Sequence changes in a minibinder directed at a Polyporales PPPDE domain-containing protein

The binder covered a surface formed by two separate stretches of its target, a PPPDE domain-containing protein from Polyporales. One was a short loop carrying both acidic and basic side chains. The other was the end of a helix and the C-terminal tail that followed it. All structures and binding effects described here were predicted by computation, not measured.

Target sequence: MANVGVYTLQVTQSWRGKDAYGNIFPLHWALTIRTSGSDARPIGKIYNAAGNIDTFFYETLSDAPLTNSNWRGDLKVGNIPADALPAMERILEGEVPVVRNNYNWNCQNWVWSALRRLRQKGFNISPTTWDSLVSDMNSLLDAWESGDI

Starting binder, 93 residues: SSAQDEADSNLNKPQAEALSRELVEEIIAAGKAGDEDAYFDLVKRLRKVLRNLTPKEKAKLAAELLAQLQRQEKPYLFPEAIDLLERIVKKGQ

Here is the predicted structure of the unmutated complex.
Amino acid sequence: MANVGVYTLQVTQSWRGKDAYGNIFPLHWALTIRTSGSDARPIGKIYNAAGNIDTFFYETLSDAPLTNSNWRGDLKVGNIPADALPAMERILEGEVPVVRNNYNWNCQNWVWSALRRLRQKGFNISPTTWDSLVSDMNSLLDAWESGDI
Amino acid sequence: SSAQDEADSNLNKPQAEALSRELVEEIIAAGKAGDEDAYFDLVKRLRKVLRNLTPKEKAKLAAELLAQLQRQEKPYLFPEAIDLLERIVKKGQ
């Protein structure tokens, strides 16, 4: 039997456009798990901090498309047993803070805090530093721009 | 398939260029037929085949293929292929 009942946890990033001065907004990050669909059109679960600086809230989606025209890559960060998924979801909802009215905080900080908390709670999350995570996500953006992904 | 992925990743320049042109013809046919699964698979395969080329070679060929798609009667049938090729052309500038 193959690895039945184990999901791959990813960080997925999405293009958000540019501000009024032409500066690129930080890409949106979310935690994602593919549950169905195809390689070309994956479907699954999305966990993220949605909204903006004054309205951030924890958002979950099920049976959602994991790619769209704004998709800019995903990075494998762990493996989650299917029977541990409810526990993971309780941690993301209840133990990873969502911060408002702090210009040094956005959805990327939420994802970083979520990964650290999950690893602390014993989930199989790849060890990494913030700098390495940022570097890996930037490499995915470069790959997308090159047409490699 | 894994065998096709390996073959598509081990092409010289003339092979990669020839296959890329062939794939664009197939993309056009699939888009016109409304065969979404074939269309997406072909765009994915085109992306892999183009990786065999240097950035300059890729951009030159992408400009040719983009023009071919844009000259079609209904270019809006091929948005993912056009987007891919536009990115490659822009990157090569």
């Amino acid at each position: 039997m193959a690895n039945v009942g184990v999901y791959t946890l990813q960080v997925t990033q999405s293009w958000r456009g540019k501000d009024a001065y032409g500066n690129i907004f930080p890409l949106h990050w979310a935690l994602t798990i593919r549950t169905s669909g195809s390689d070309a059109r994956p479907i699954g679960k999305i966990y993220n901090a949605a909204g903006n600086i004054d309205t951030f809230f924890y958002e979950t989606l099920s049976d959602a498309p994991l790619t769209n025209s704004n998709w800019r890559g995903d990075l494998k960060v762990g493996n989650i047993p299917a029977d541990a998924l409810p526990a993971m979801e309780r941690i993301l909802e209840g133990e990873v803070p969502v911060v408002r009215n702090n210009y040094n905080w956005n959805c990327q900080n939420w994802v970083w805090s979520a990964l650290r908390r999950l690893r602390q709670k014993g989930f199989n999350i790849s060890p990494t530093t913030w700098d390495s995570l940022v570097s890996d996500m930037n490499s995915l953006l470069d790959a997308w721009e090159s047409g490699d992904i | 398939s894994s065998a096709q992925d390996e073959a598509d990743s081990n092409l010289n320049k003339p092979q990669a260029e020839a296959l890329s042109r062939e794939l664009v013809e197939e993309i056009i046919a699939a888009g016109k037929a409304g065969d979404e699964d074939a269309y997406f698979d072909l765009v994915k395969r085109l992306r892999k085949v183009l990786r065999n080329l240097t950035p300059k070679e890729k951009a030159k060929l992408a400009a040719e293929l983009l023009a071919q798609l844009q000259r079609q009667e209904k270019p809006y049938l091929f948005p993912e292929a056009i987007d891919l090729l536009e990115r490659i052309v822009k990157k090569g500038q």

At the target loop, binder Glu36 and Asp37 formed salt bridges with Arg41, and binder Lys44 paired with Asp39. Further along binder helix 3, Arg47 lay against the target tail of Gly147, Asp148 and Ile149, while Arg51 hydrogen-bonded to the Asp148 backbone. Lys58 in binder helix 4 engaged target Ser146 and Asp148. In binder helix 5, Leu84 and Ile88 covered target Gly147, Arg87 met target Trp144, and Lys91 paired with target Glu145. Each mutant was compared with its parent, the best design up to that point.

Put simply, E36L/R87Y was predicted to make the binder stick less tightly. Leucine could not keep the salt bridge from binder Glu36 to target Arg41, and tyrosine replaced an arginine that both rested on target Trp144 and hydrogen-bonded to its backbone. The mutant could not be placed reliably on the target, and either loss may have been responsible.

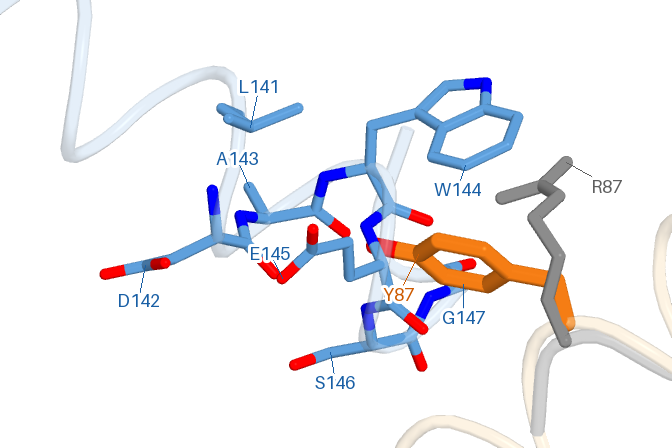
R87Y overlaid on the parent's pose, with the old side chain in gray, the new one in orange and target residues Leu141 to Gly147 in blue. In every panel, a dashed line is a polar contact in that particular model; the text counts only contacts that most of the models share.

With R87Y/I88H in place, modelled binding fell. Binder Arg87 was again removed, and a more polar histidine replaced the isoleucine lying on target Gly147. Glycine leaves its backbone open to close packing, which isoleucine may have exploited better, although no dependable complex emerged to confirm this.

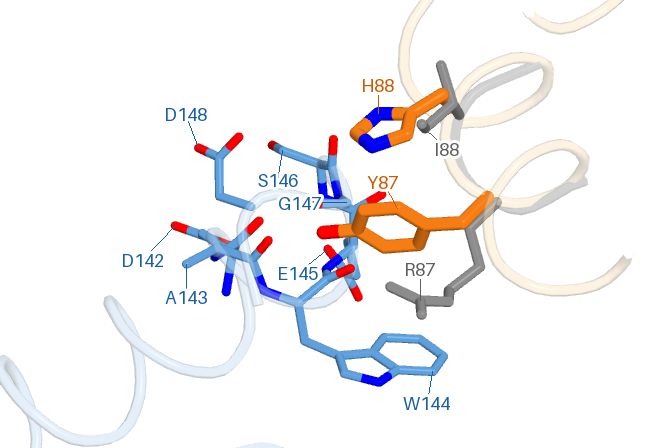
R87Y/I88H overlaid on the parent's pose beside target residues Asp142 to Asp148.

The predicted effect of R47G/I88M was reduced target engagement. Glycine removed the binder side chain that had run along the target tail and may also have destabilized helix 3. Methionine put a more flexible chain at the position facing target Gly147. The bound arrangement was uncertain, and the two effects could not be separated.

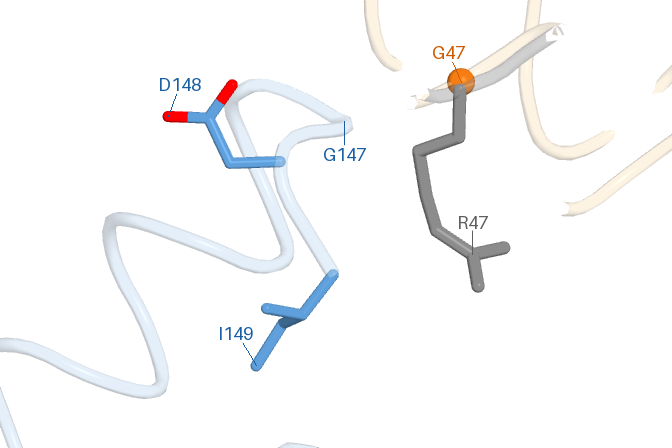
R47G superimposed on the parent's pose, with target Gly147, Asp148 and Ile149.

Weaker binding was computed for S1M/A3R. Neither Ser1 at the binder's N-terminus nor Ala3 in helix 1 had touched the target consistently, and the mutant had no well-defined binding position. The contacts did not explain this result.

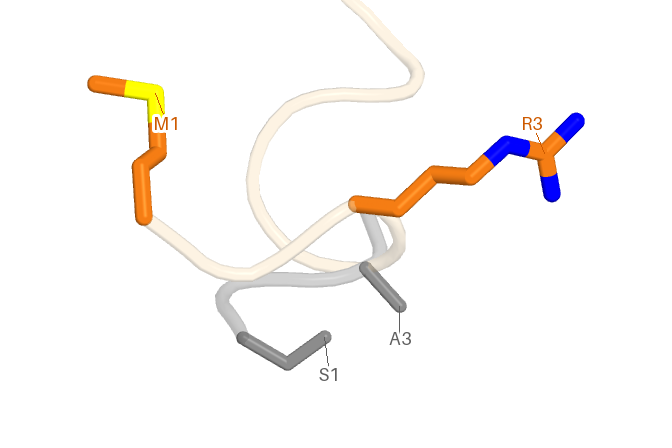
S1M/A3R superimposed on the parent's pose, with no target residue near enough to be drawn.

R47F/R51Y in the binder was expected to lower affinity. Both helix 3 arginines had lain against target Asp148, and Arg51 had also hydrogen-bonded to its backbone. Rigid, uncharged rings may have suited this acidic tail poorly, but their contacts could not be modelled with confidence. The starting design remained the parent.

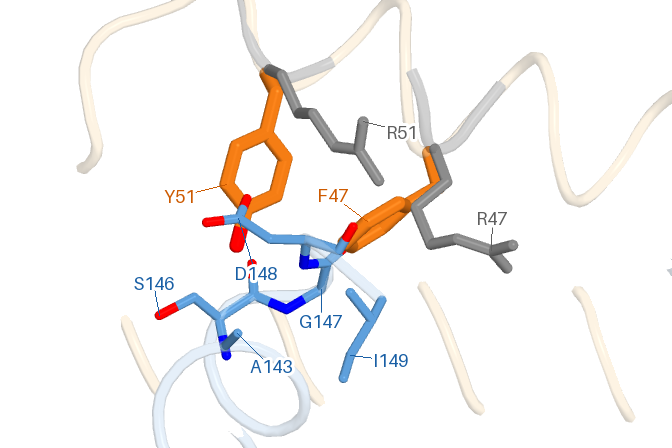
R47F/R51Y overlaid on the parent's pose near target Ala143 and Ser146 to Ile149.

Once Y39N/D83E was introduced, the predicted interaction strengthened greatly. In binder helix 5, Asp83 had only grazed target Trp144, whereas glutamate, longer by one methylene group, packed against it. Binder position 39 in helix 3 made no lasting target contact as either residue, but its neighbor Phe40 gained packing on target Asp39 and Ala40. Longer reach toward the tryptophan and an adjustment of helix 3 were both plausible contributors. This mutant became the parent.

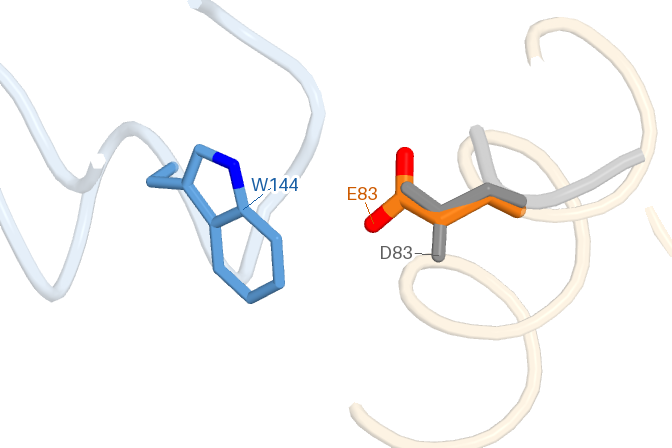
D83E beside target Trp144.

In short, R47M/E83L was predicted to make the binder hold the target far less tightly. In the parent, Arg47 had rested on target Gly147 and Ile149, and Glu83 on target Trp144. Both charged residues became hydrophobic, and no reliable complex was obtained. The shorter, branched leucine may have failed to reproduce the glutamate's contact, although it was not tested alone.

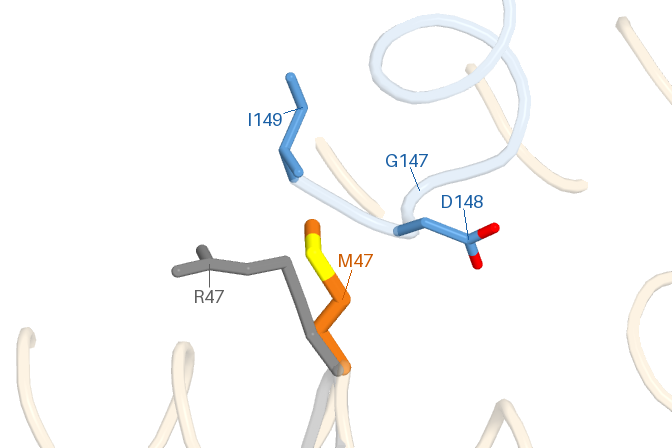
R47M laid onto the parent's pose, with target Gly147, Asp148 and Ile149.

With D41E/R47M in place, computed binding declined. Binder Met47 kept the arginine's packing on target Gly147 and Ile149 and added Asp148, so methionine appeared able to fit the tail. Also in helix 3, Glu41 brushed target Ala40, where the original aspartate had made no steady contact. Binder Phe40, however, lost its packing on target Asp39, which suggested that the cost arose at the loop.

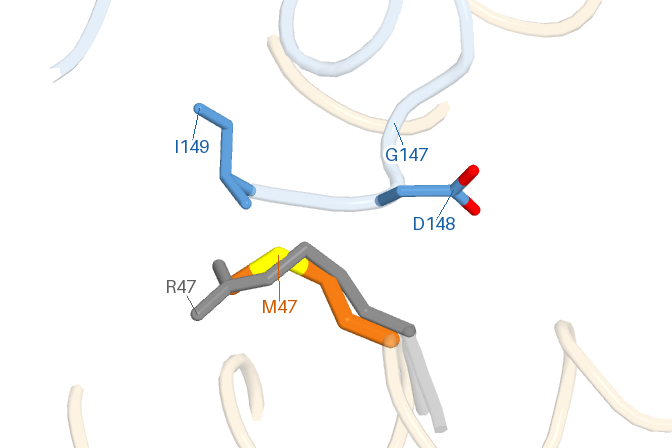
R47M beside target Gly147, Asp148 and Ile149.

The modelled effect of F40Y/L84F was sharply reduced engagement relative to the parent. Tyrosine added a hydroxyl to the binder ring lying on target Asp39 and Ala40, and phenylalanine enlarged the side chain covering target Gly147. Either could have crowded a close fit, but the mutant's placement was too uncertain to tell.

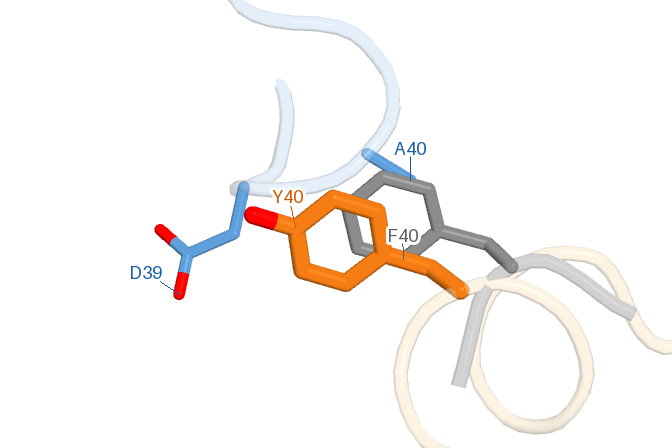
F40Y with target Asp39 and Ala40.

For F40L/E83D, the computation gave weaker binding. Binder Leu40 packed on target Ala40 and Arg41, where phenylalanine had covered Asp39 and Ala40, and shortening binder residue 83 removed its contact with target Trp144. A regained salt bridge between binder Lys44 and target Asp39 apparently did not make up for the smaller side chains.

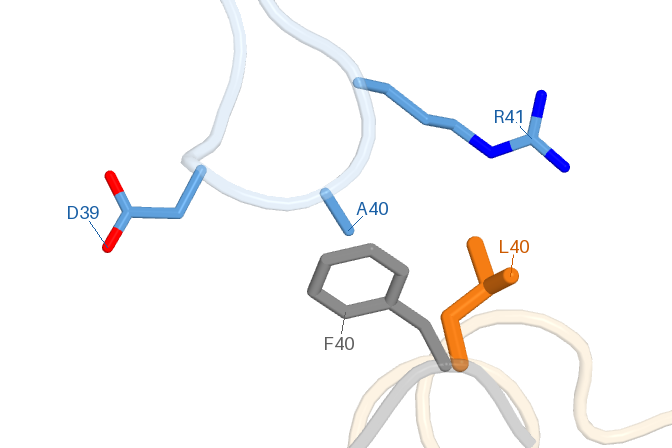
F40L with target Asp39, Ala40 and Arg41.

K44Y/L61M was expected to raise the binder's affinity for the target. Lys44 in helix 3 had no stable target contact in the parent, whereas tyrosine packed on target Asp39 and Ala40. Binder Phe40 moved from those residues to target Arg41, and binder Arg47 added packing on target Asp148. Binder Asp5 also came near the like charge of target Asp39, a possible penalty. Position 61 in helix 4 made no steady contact before or after, so the broad tyrosine ring against the loop was the likelier, though unproven, source of the gain. Both changes were carried forward.

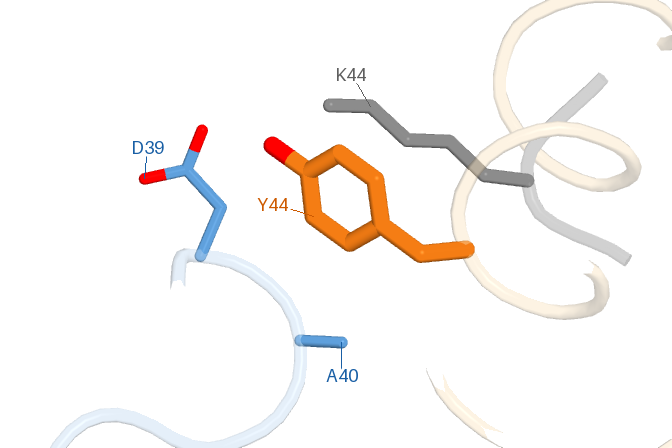
K44Y beside target Asp39 and Ala40.

Once Y44H/I88R was introduced, the modelled interaction weakened greatly, and no trustworthy bound structure was found. Histidine offered target Asp39 and Ala40 a smaller, more polar ring, while arginine brought a long, charged chain to the position over target Gly147. The result was consistent with a preference for isoleucine at binder position 88, although each replacement there had come with another change.

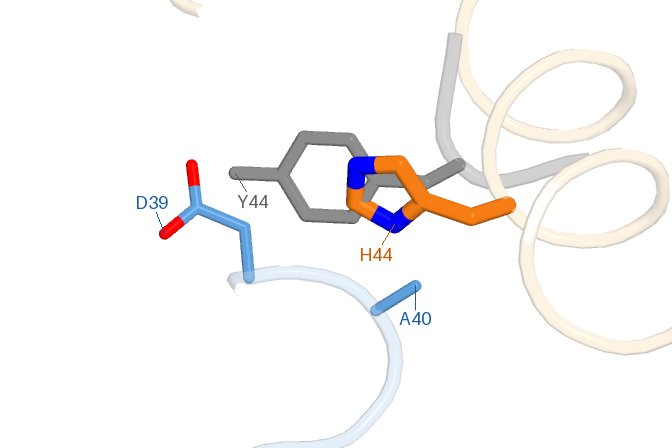
Y44H beside target Asp39 and Ala40.

Put plainly, K58R/E83D was predicted to make the binder stick much less tightly. Binder Arg58 kept the salt bridge to target Asp148 but lacked the lysine's hydrogen bond to the backbone of target Ser146. Binder Ile88 also lost its packing on target Gly147, although binder Arg47 gained a hydrogen bond to the Asp148 backbone. Binder residue 83 touched target Trp144 only lightly in both parent and mutant. The bulkier arginine head group therefore seemed the more probable cause, perhaps by unsettling the fit of the tail.

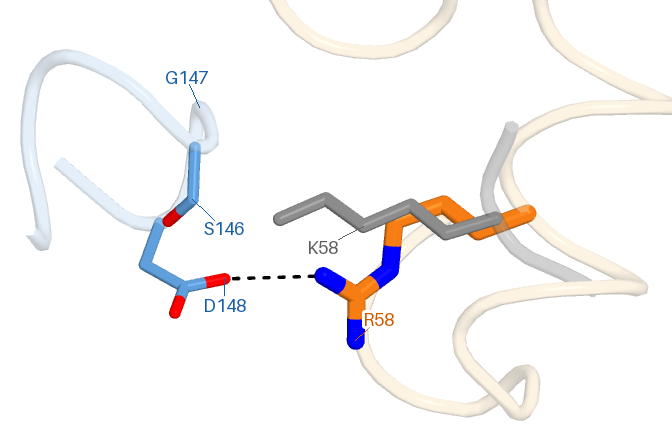
K58R with target Ser146, Gly147 and Asp148.

With E26R/R47M in place, predicted binding rose. Binder Met47 lay on target Asp148 and Ile149, without the arginine's contact to Gly147. Binder Glu36 and Arg51 lost packing on target Arg41 and Asp148, respectively, but kept their polar interactions. Position 26 in binder helix 2 had no persistent target contact with either side chain, so the contacts did not account for the gain. Because R47M had fared worse in earlier pairings, its partner change or the newer parent probably mattered. Arg26 may, for example, have offset the loss of positive charge in binding a largely acidic site. This mutant became the parent.

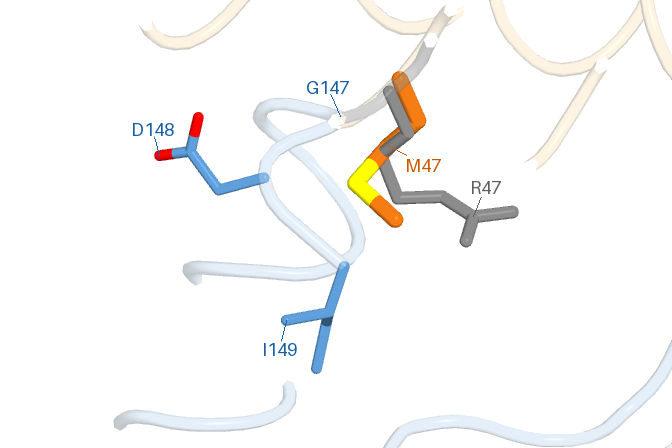
R47M with target tail residues Gly147, Asp148 and Ile149.

The computed effect of D41E/E57D was to leave engagement comparable to that of the parent. Binder Asp41 had only skimmed target Ser38 and Ala40, and the longer glutamate formed a hydrogen bond to Ser38. Position 57 in binder helix 4 made no regular contact in either form. The new bond may have done little more than replace bonds to water, and the changes were not kept.

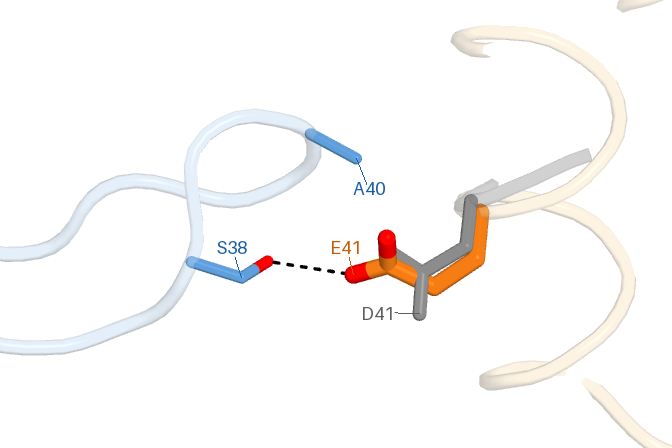
D41E beside target Ser38 and Ala40.

The best design overall was thus E26R/Y39N/K44Y/R47M/L61M/D83E. It was predicted to bind far better than the starting design, and its interface was modelled with confidence.

Final binder sequence: SSAQDEADSNLNKPQAEALSRELVERIIAAGKAGDEDANFDLVYRLMKVLRNLTPKEKAKMAAELLAQLQRQEKPYLFPEAIELLERIVKKGQ

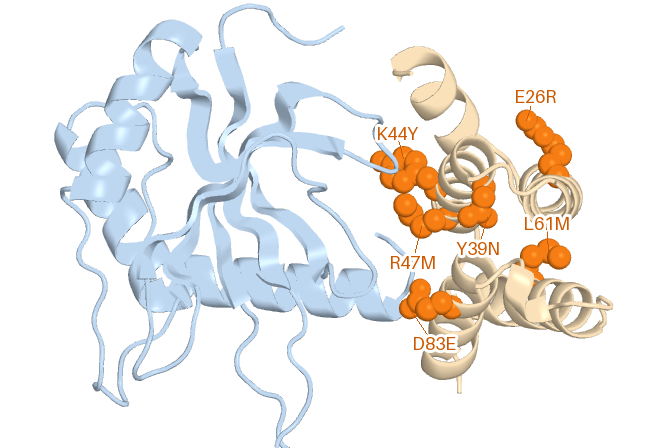
The final complex, with the target in pale blue, the binder in pale orange and side chains that differ from the start as orange spheres.

Taken together, the predictions favored a binder that combined close packing with polar anchors on both stretches of the target. At the loop, they favored tyrosine at binder position 44 over target Asp39 and Ala40, with binder Phe40 and the acidic Glu36 and Asp37 around target Arg41. At the helix end and tail, they favored binder Arg51, Lys58 and Arg87 as hydrogen-bond donors to the target backbone, with Lys58 also pairing with target Asp148. Aliphatic Leu84 and Ile88 on the binder covered target Gly147, and a long, flexible methionine or arginine at binder position 47 followed the tail. The better designs also carried glutamate at binder position 83, near target Trp144.

The predictions disfavored mutants with glycine at binder position 47, aromatic rings at 47, 51, 84 or 87, histidine at 44, arginine at 58, or replacements of Glu36, Phe40, Glu83 or Ile88. Because all changes were made in pairs, these preferences remained inferences about the individual positions.